# Shaping a minibinder for a YiaAB two helix protein

The target is a bacterial YiaAB two helix domain-containing protein, or possibly one domain of it: MNANKYLNSLGWGGGIVCLIAYSLNVQQILASDSALFLSMNTAGCCCLIYYTYKKEAFANTFLNTVYLCMTLLALSRHLTGLN

The starting design is a 66-residue minibinder: SPHLALLRLSLAQVKKEIKRFREESSPEDREDIGQEIFSTIALIAQLVAQTGPEGARIAAEALADV

A model of the two together, with the target as the first chain:
């Protein structure tokens, strides 16, 4: 398997994780401030940051990094907010 | 709102990527741009989840221009 297939799979995988979280949120199964939603966003964003960086799509890399920072802050507050 | 600002930037980015896609004739390069579009769409979806109906309206209005 060549490196391009691995990288393309990472991009698709990251995006799909984000879309699954979004779908669950729209169906009101998963709140957008829940730890699970934020964790899925974190995982997806990490994948997409790496993917977009390797593809030299640096505008995408920046946007995902900003969102990741917001998401990690929200997840930190969730974990320290004592429920 | 920080999420709305990022949403507007992401919508501007995806519109640029769609324009590049329309202008590109190489099948391999179109596939690469398509994956970039998918990545930006995934981010937009997350931002709409964070911004609710206002974000959804902004996204719908922005993409109607495409």

The site is mostly helical and rich in nonpolar and aromatic side chains. Binder helix 2 runs from target Y51 and K55, past W12, G15 and C18, to Y22 and F37. Binder helix 1 meets target N60, L63, V66, Y67 and M70.

All structures and changes in binding described here come from computation, and none has been checked by experiment. Each candidate makes a few swaps in the template, the best binder so far.

## The footprint of the two helices

The first candidate, L6→R + L9→S + A49→I, is predicted to bind far more weakly than the starting template. Binder L6 normally rests against target L63, V66 and Y67, L9 grazes L63, and A49 fits beside N25 and F37. The variant has no reliable modelled placement. A charge in the nonpolar patch or crowding at position 49 could be responsible.

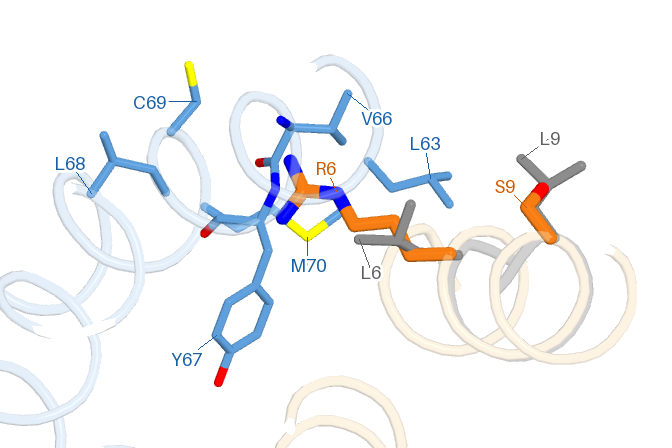
L6→R and L9→S are overlaid on the template's pose near target L63, V66 and Y67, with old side chains gray, new ones orange and target residues blue. Only one of the repeated predictions is pictured each time, with dashes for its possible hydrogen bonds; a bond that most other predictions lack is treated as absent in the text.

P2→L + Q46→E also gives much weaker predicted binding. Binder L2 reaches target M70, while E46 keeps the glutamine's contacts with target C18, N41 and Y67 and adds a hydrogen bond to N41. These gains do not explain the decline, though partly burying a carboxylate may cost more than the bond repays.

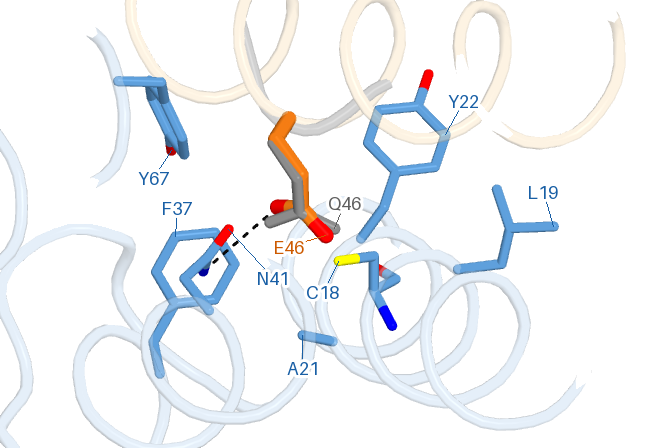
Q46→E is shown among target C18, F37, N41 and Y67.

## Around target W12 and G15

With E36→D + F38→M, the design is expected to bind much more weakly. Binder position 36 trades packing on target A57 for a salt bridge to K55. Binder F38 spans target W12, G15 and L19, whereas methionine keeps only W12, and binder A42 also loses G15. Glycine leaves room on a helix surface, which a flat ring plausibly covers better than a flexible chain.

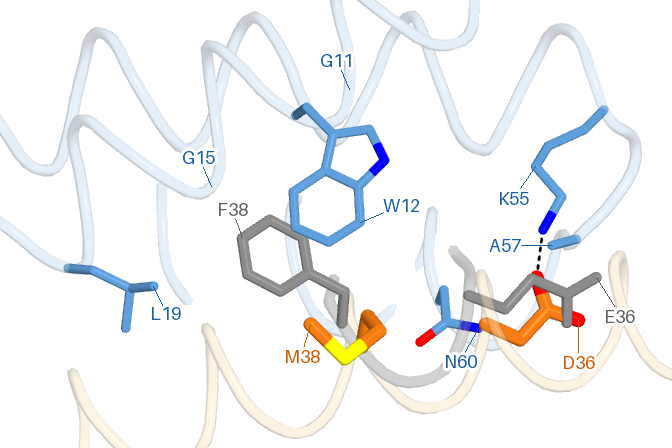
F38→M and E36→D appear with target W12, G15, L19, K55 and A57.

D32→L + F38→Y + A42→V is predicted to bind more weakly. Leucine replaces the salt bridge to target K55 with simple packing. Tyrosine hydrogen-bonds to the backbone of target W12 and I16 but leaves L19, while valine reaches beyond G15 to C18, L19 and L48. The extra packing apparently cannot offset the lost charge pair, the added hydroxyl or both.

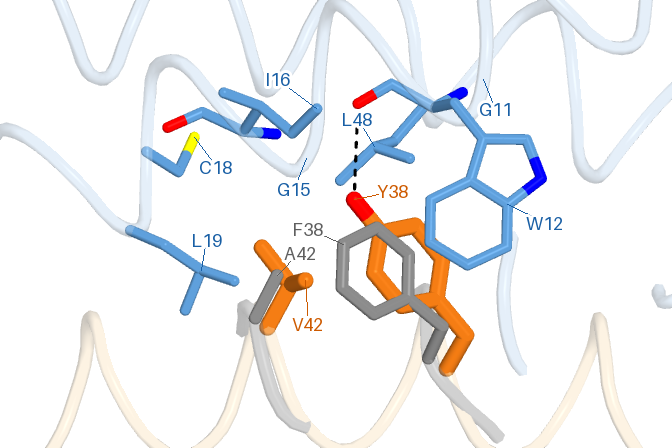
F38→Y and A42→V face target W12, G15, I16, C18 and L19.

For L9→Y + F38→L + A49→N, predicted binding is far weaker. The swaps enlarge a residue near target L63, remove the ring over W12 and G15, and put an amide beside N25 and F37. No dependable pose emerges, so their effects cannot be traced.

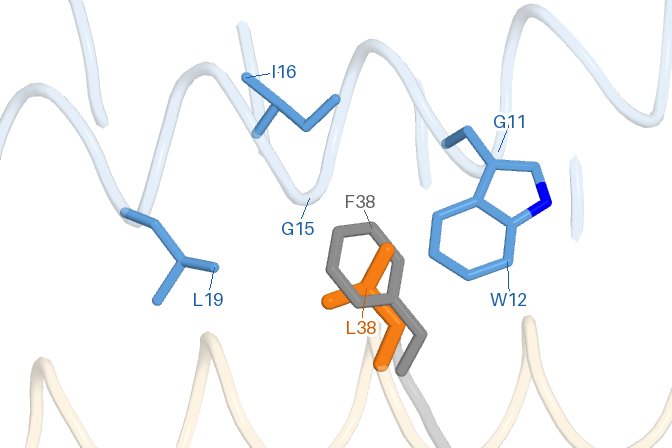
F38→L is drawn beside target W12, G15 and L19.

## The polar rim and the packing beside it

The candidate Q35→L + Q50→K is computed to bind much more weakly. Binder L35 gives up a hydrogen bond to target Y51 but lies against N8, W12 and Y51. Binder K50 retains the bond to the target S32 backbone yet loses contact with Y67. That loss, or the new charge, may matter, though the two swaps are not separated here.

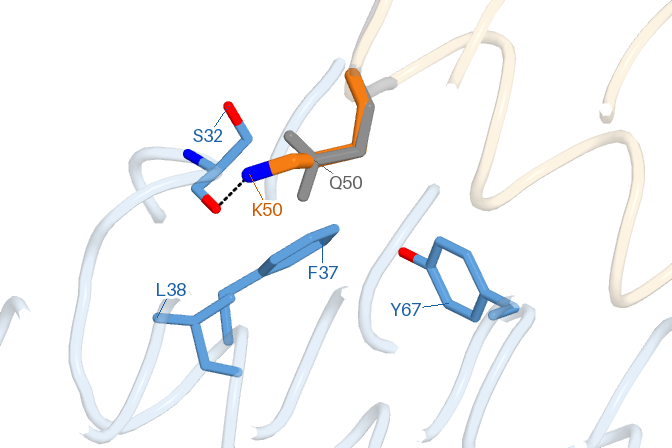
Q50→K sits near target S32, F37 and Y67.

E17→Q + E36→T + F38→L weakens predicted binding sharply. Binder Q17 still bonds to target N60, and T36 exchanges the A57 contact for a backbone hydrogen bond to N60. Leucine at binder position 38, like methionine, holds only target W12, while binder A42 loses target G15 and binder L43 loses target N64. Thinner central packing is a likely contributor.

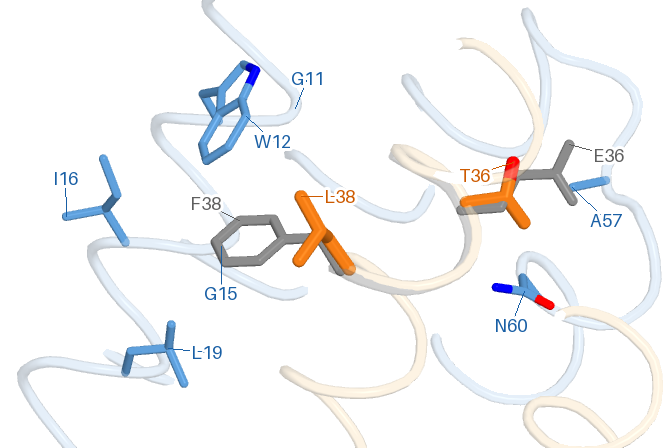
F38→L and E36→T are shown with target W12, G15, A57 and N60.

Next, L6→F + F38→T + A49→T is predicted to bind far more weakly. Its position on the target is uncertain. Threonine is probably too short to span target W12 to L19, and the other swaps add bulk where leucine and alanine already touch the target.

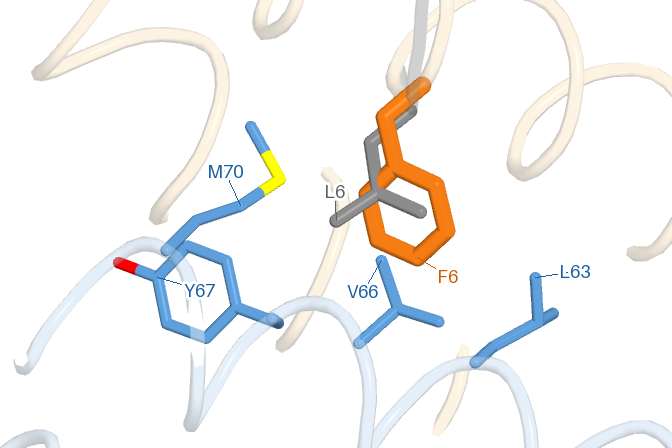
L6→F lies beside target L63, V66, Y67 and M70.

With F38→H + T40→Y, the design is expected to bind more weakly. Histidine keeps target W12 and G15 and bonds to the W12 backbone, but misses L19. Binder Y40 packs against target N60 and bonds to its backbone, replacing threonine's hydrogen bond. Meanwhile binder E17 and Q13 lose target N60 and L63 respectively, suggesting that the large ring displaces helix 1.

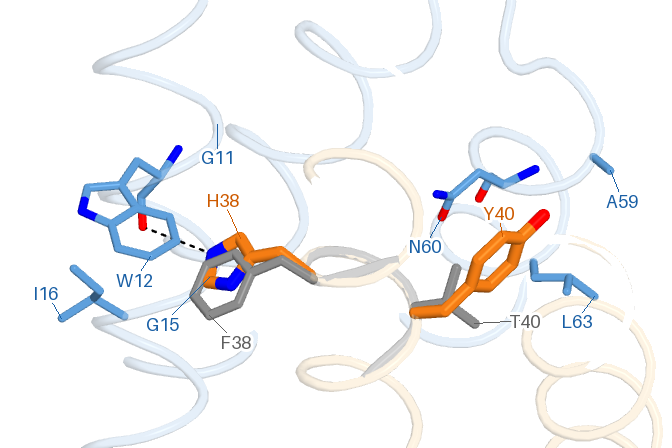
F38→H and T40→Y appear with target W12, G15, N60 and L63.

P2→A + E17→G + D32→Q gives much weaker computed binding. Binder position 2 still only brushes target M70. Glycine forfeits the hydrogen bond to target N60, and glutamine replaces the K55 salt bridge with a bond to its backbone. Either polar anchor may matter, and glycine can also destabilize a helix.

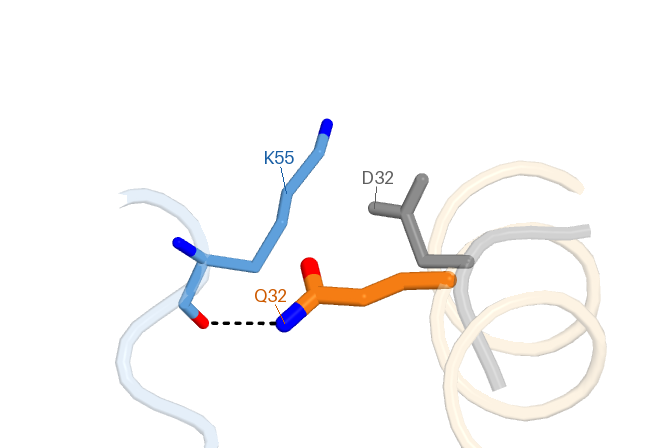
D32→Q is shown next to target K55.

## Along helix 2, from target Y51 to F37

Q35→L + Q46→V + I58→E is predicted to bind more tightly, and all three swaps enter the template. Binder L35 again trades its hydrogen bond for wider packing across target N8, W12 and Y51. Binder V46 keeps target C18, N41 and Y67 and adds F37. Nearby, new hydrogen bonds join the binder A49 backbone to target S32 and binder Q50 to target Y67. Binder E58, on helix 3, makes no lasting target contact.

A compact nonpolar residue at position 46 may let this end of the helix settle closer than glutamine or glutamate allows. Still, no swap is isolated, and L35 has also appeared in a losing candidate.

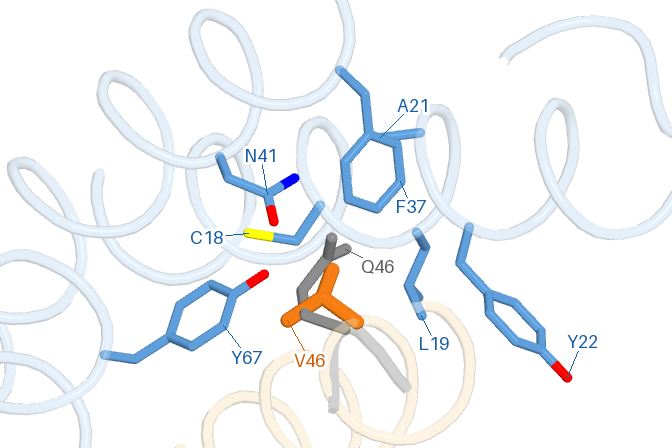
Q46→V is surrounded by target C18, F37, N41 and Y67.

Against this new template, L35→W + A45→M + Q50→F is expected to bind far more weakly. All three side chains grow, facing target W12, Y22 and Y67 respectively, and phenylalanine cannot make glutamine's hydrogen bonds to target S32 and Y67. Crowding is plausible, but there is no trustworthy pose to show it.

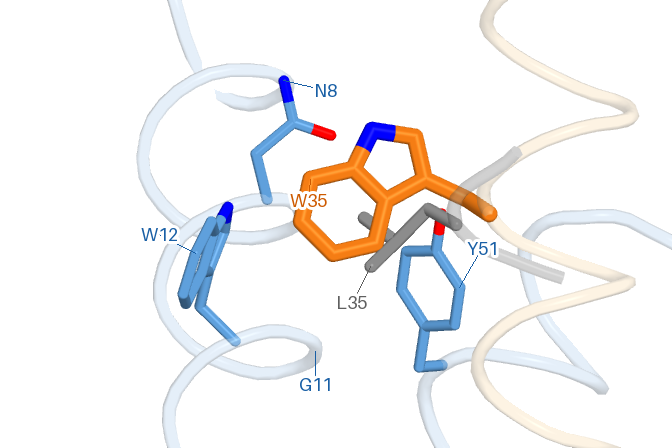
L35→W is drawn with target N8, W12 and Y51.

L6→D + A42→F greatly weakens predicted binding. Aspartate brings charge to the patch formed by target L63, V66, Y67 and M70, while phenylalanine needs room where alanine sits close to target G15 and L19. Either could explain why the model finds no convincing arrangement.

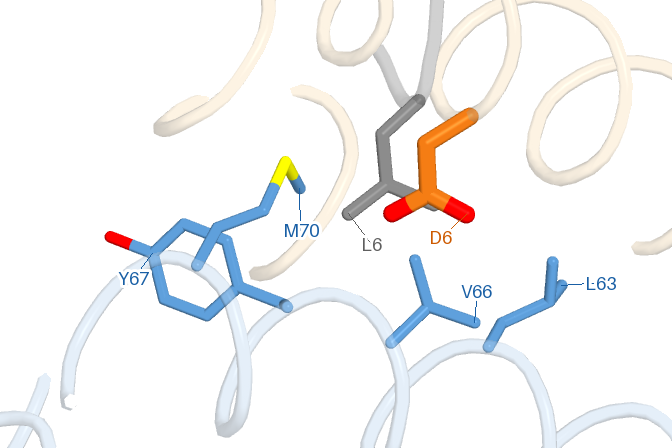
L6→D faces target L63, V66, Y67 and M70.

## Target N60, Y67 and the central face

L9→G + E17→H is predicted to bind far more tightly and becomes the template. Binder L9 packs against target L63 in the outgoing template, whereas glycine scarcely reaches it. Histidine preserves the hydrogen bond to target N60. Elsewhere, binder P2 gains target M70, and binder S39 and the E36 backbone engage target Y51. Binder Q13 leaves target L63, and E36 leaves target A57.

The local contacts do not explain so large a gain. Removing bulk or a negative charge may let the helices reseat, but neither swap can be credited alone.

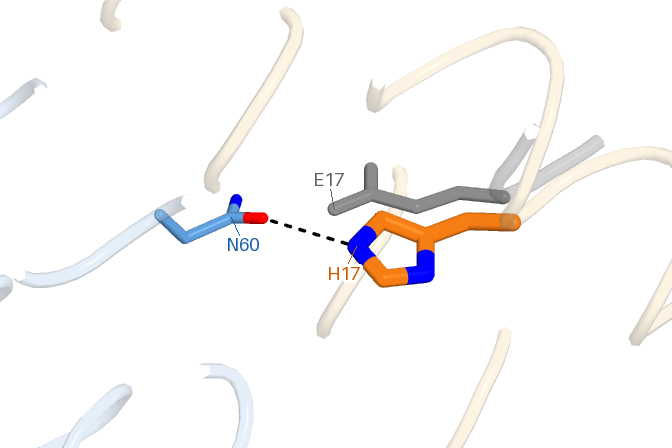
E17→H is shown beside target N60.

With H3→R + F38→Y, computed binding is much weaker than the updated template's. Arginine keeps target M70 but loses Y67. Tyrosine again bonds to the target W12 and I16 backbone, while giving up packing on I16. The hydrogen bonds from binder E36 to target Y51 and from binder Q50 to target Y67 also disappear, so the new bonds may come at the expense of overall fit.

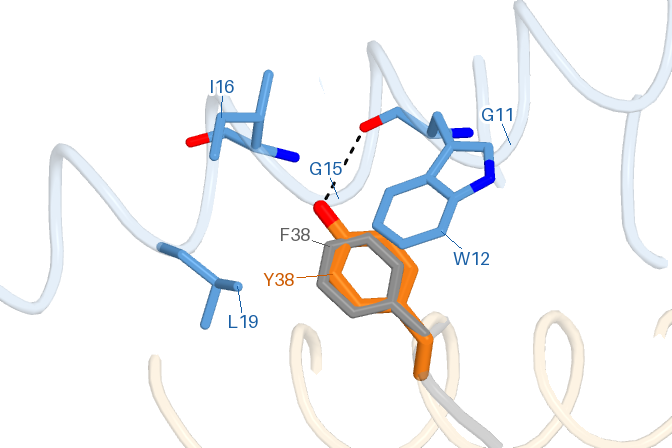
F38→Y lies against target W12, G15, I16 and L19.

F38→Y + L47→K is likewise predicted to bind far more weakly. It adds a hydroxyl near target W12 and replaces a leucine touching target Y67 with a charged chain. Both make nonpolar contacts more polar, a possible cause that the unresolved pose cannot confirm.

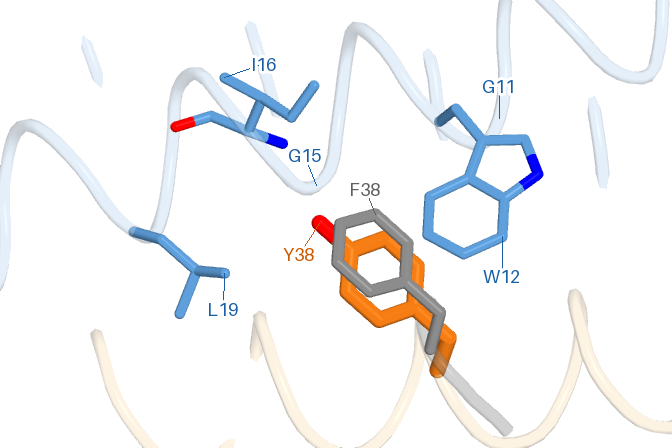
F38→Y is pictured with target G11, W12, G15, I16 and L19.

For E36→P + V46→Q + L47→F, the prediction is much weaker binding. Proline may distort helix 2 where its backbone bonds to target Y51, glutamine may undo valine's fit against target F37, and phenylalanine adds bulk at target Y67. The modelled complex is too uncertain to distinguish these explanations.

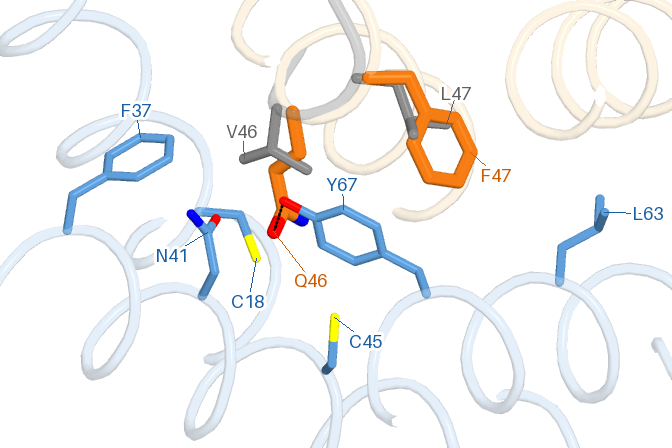
V46→Q and L47→F appear among target C18, F37, N41 and Y67.

## What the interface asks of a binder

The best design overall carries L9→G + E17→H + Q35→L + Q46→V + I58→E and is predicted to bind far more tightly than the start, with a confidently modelled interface.

Its sequence is: SPHLALLRGSLAQVKKHIKRFREESSPEDREDIGLEIFSTIALIAVLVAQTGPEGAREAAEALADV

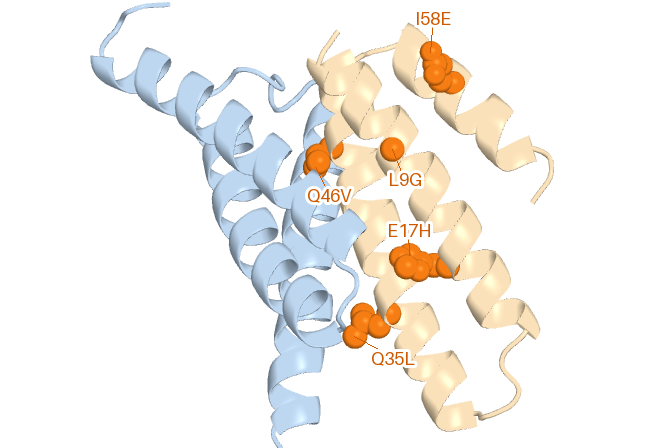
The final complex shows the target in pale blue and the binder in pale orange, with side chains changed from the start as orange spheres.

The predictions favor a closely fitting nonpolar face on binder helix 2: leucine at 35 against target W12 and Y51, phenylalanine at 38 over target G15, and compact valine at 46 beside target F37. The best design keeps alanines at 42, 45 and 49, and leucines at 6, 43 and 47 around target Y67. On helix 1, glycine at 9 is favored together with histidine at 17.

Around this core, the favored design has polar partners: binder D32 for target K55, binder H17 and T40 for target N60, and binder Q50 for target S32 and Y67. Although swaps always come in combination, the predictions argue against replacing binder F38, placing charge at 6, 46 or 47, enlarging those alanines, or giving up good packing for an extra hydrogen bond.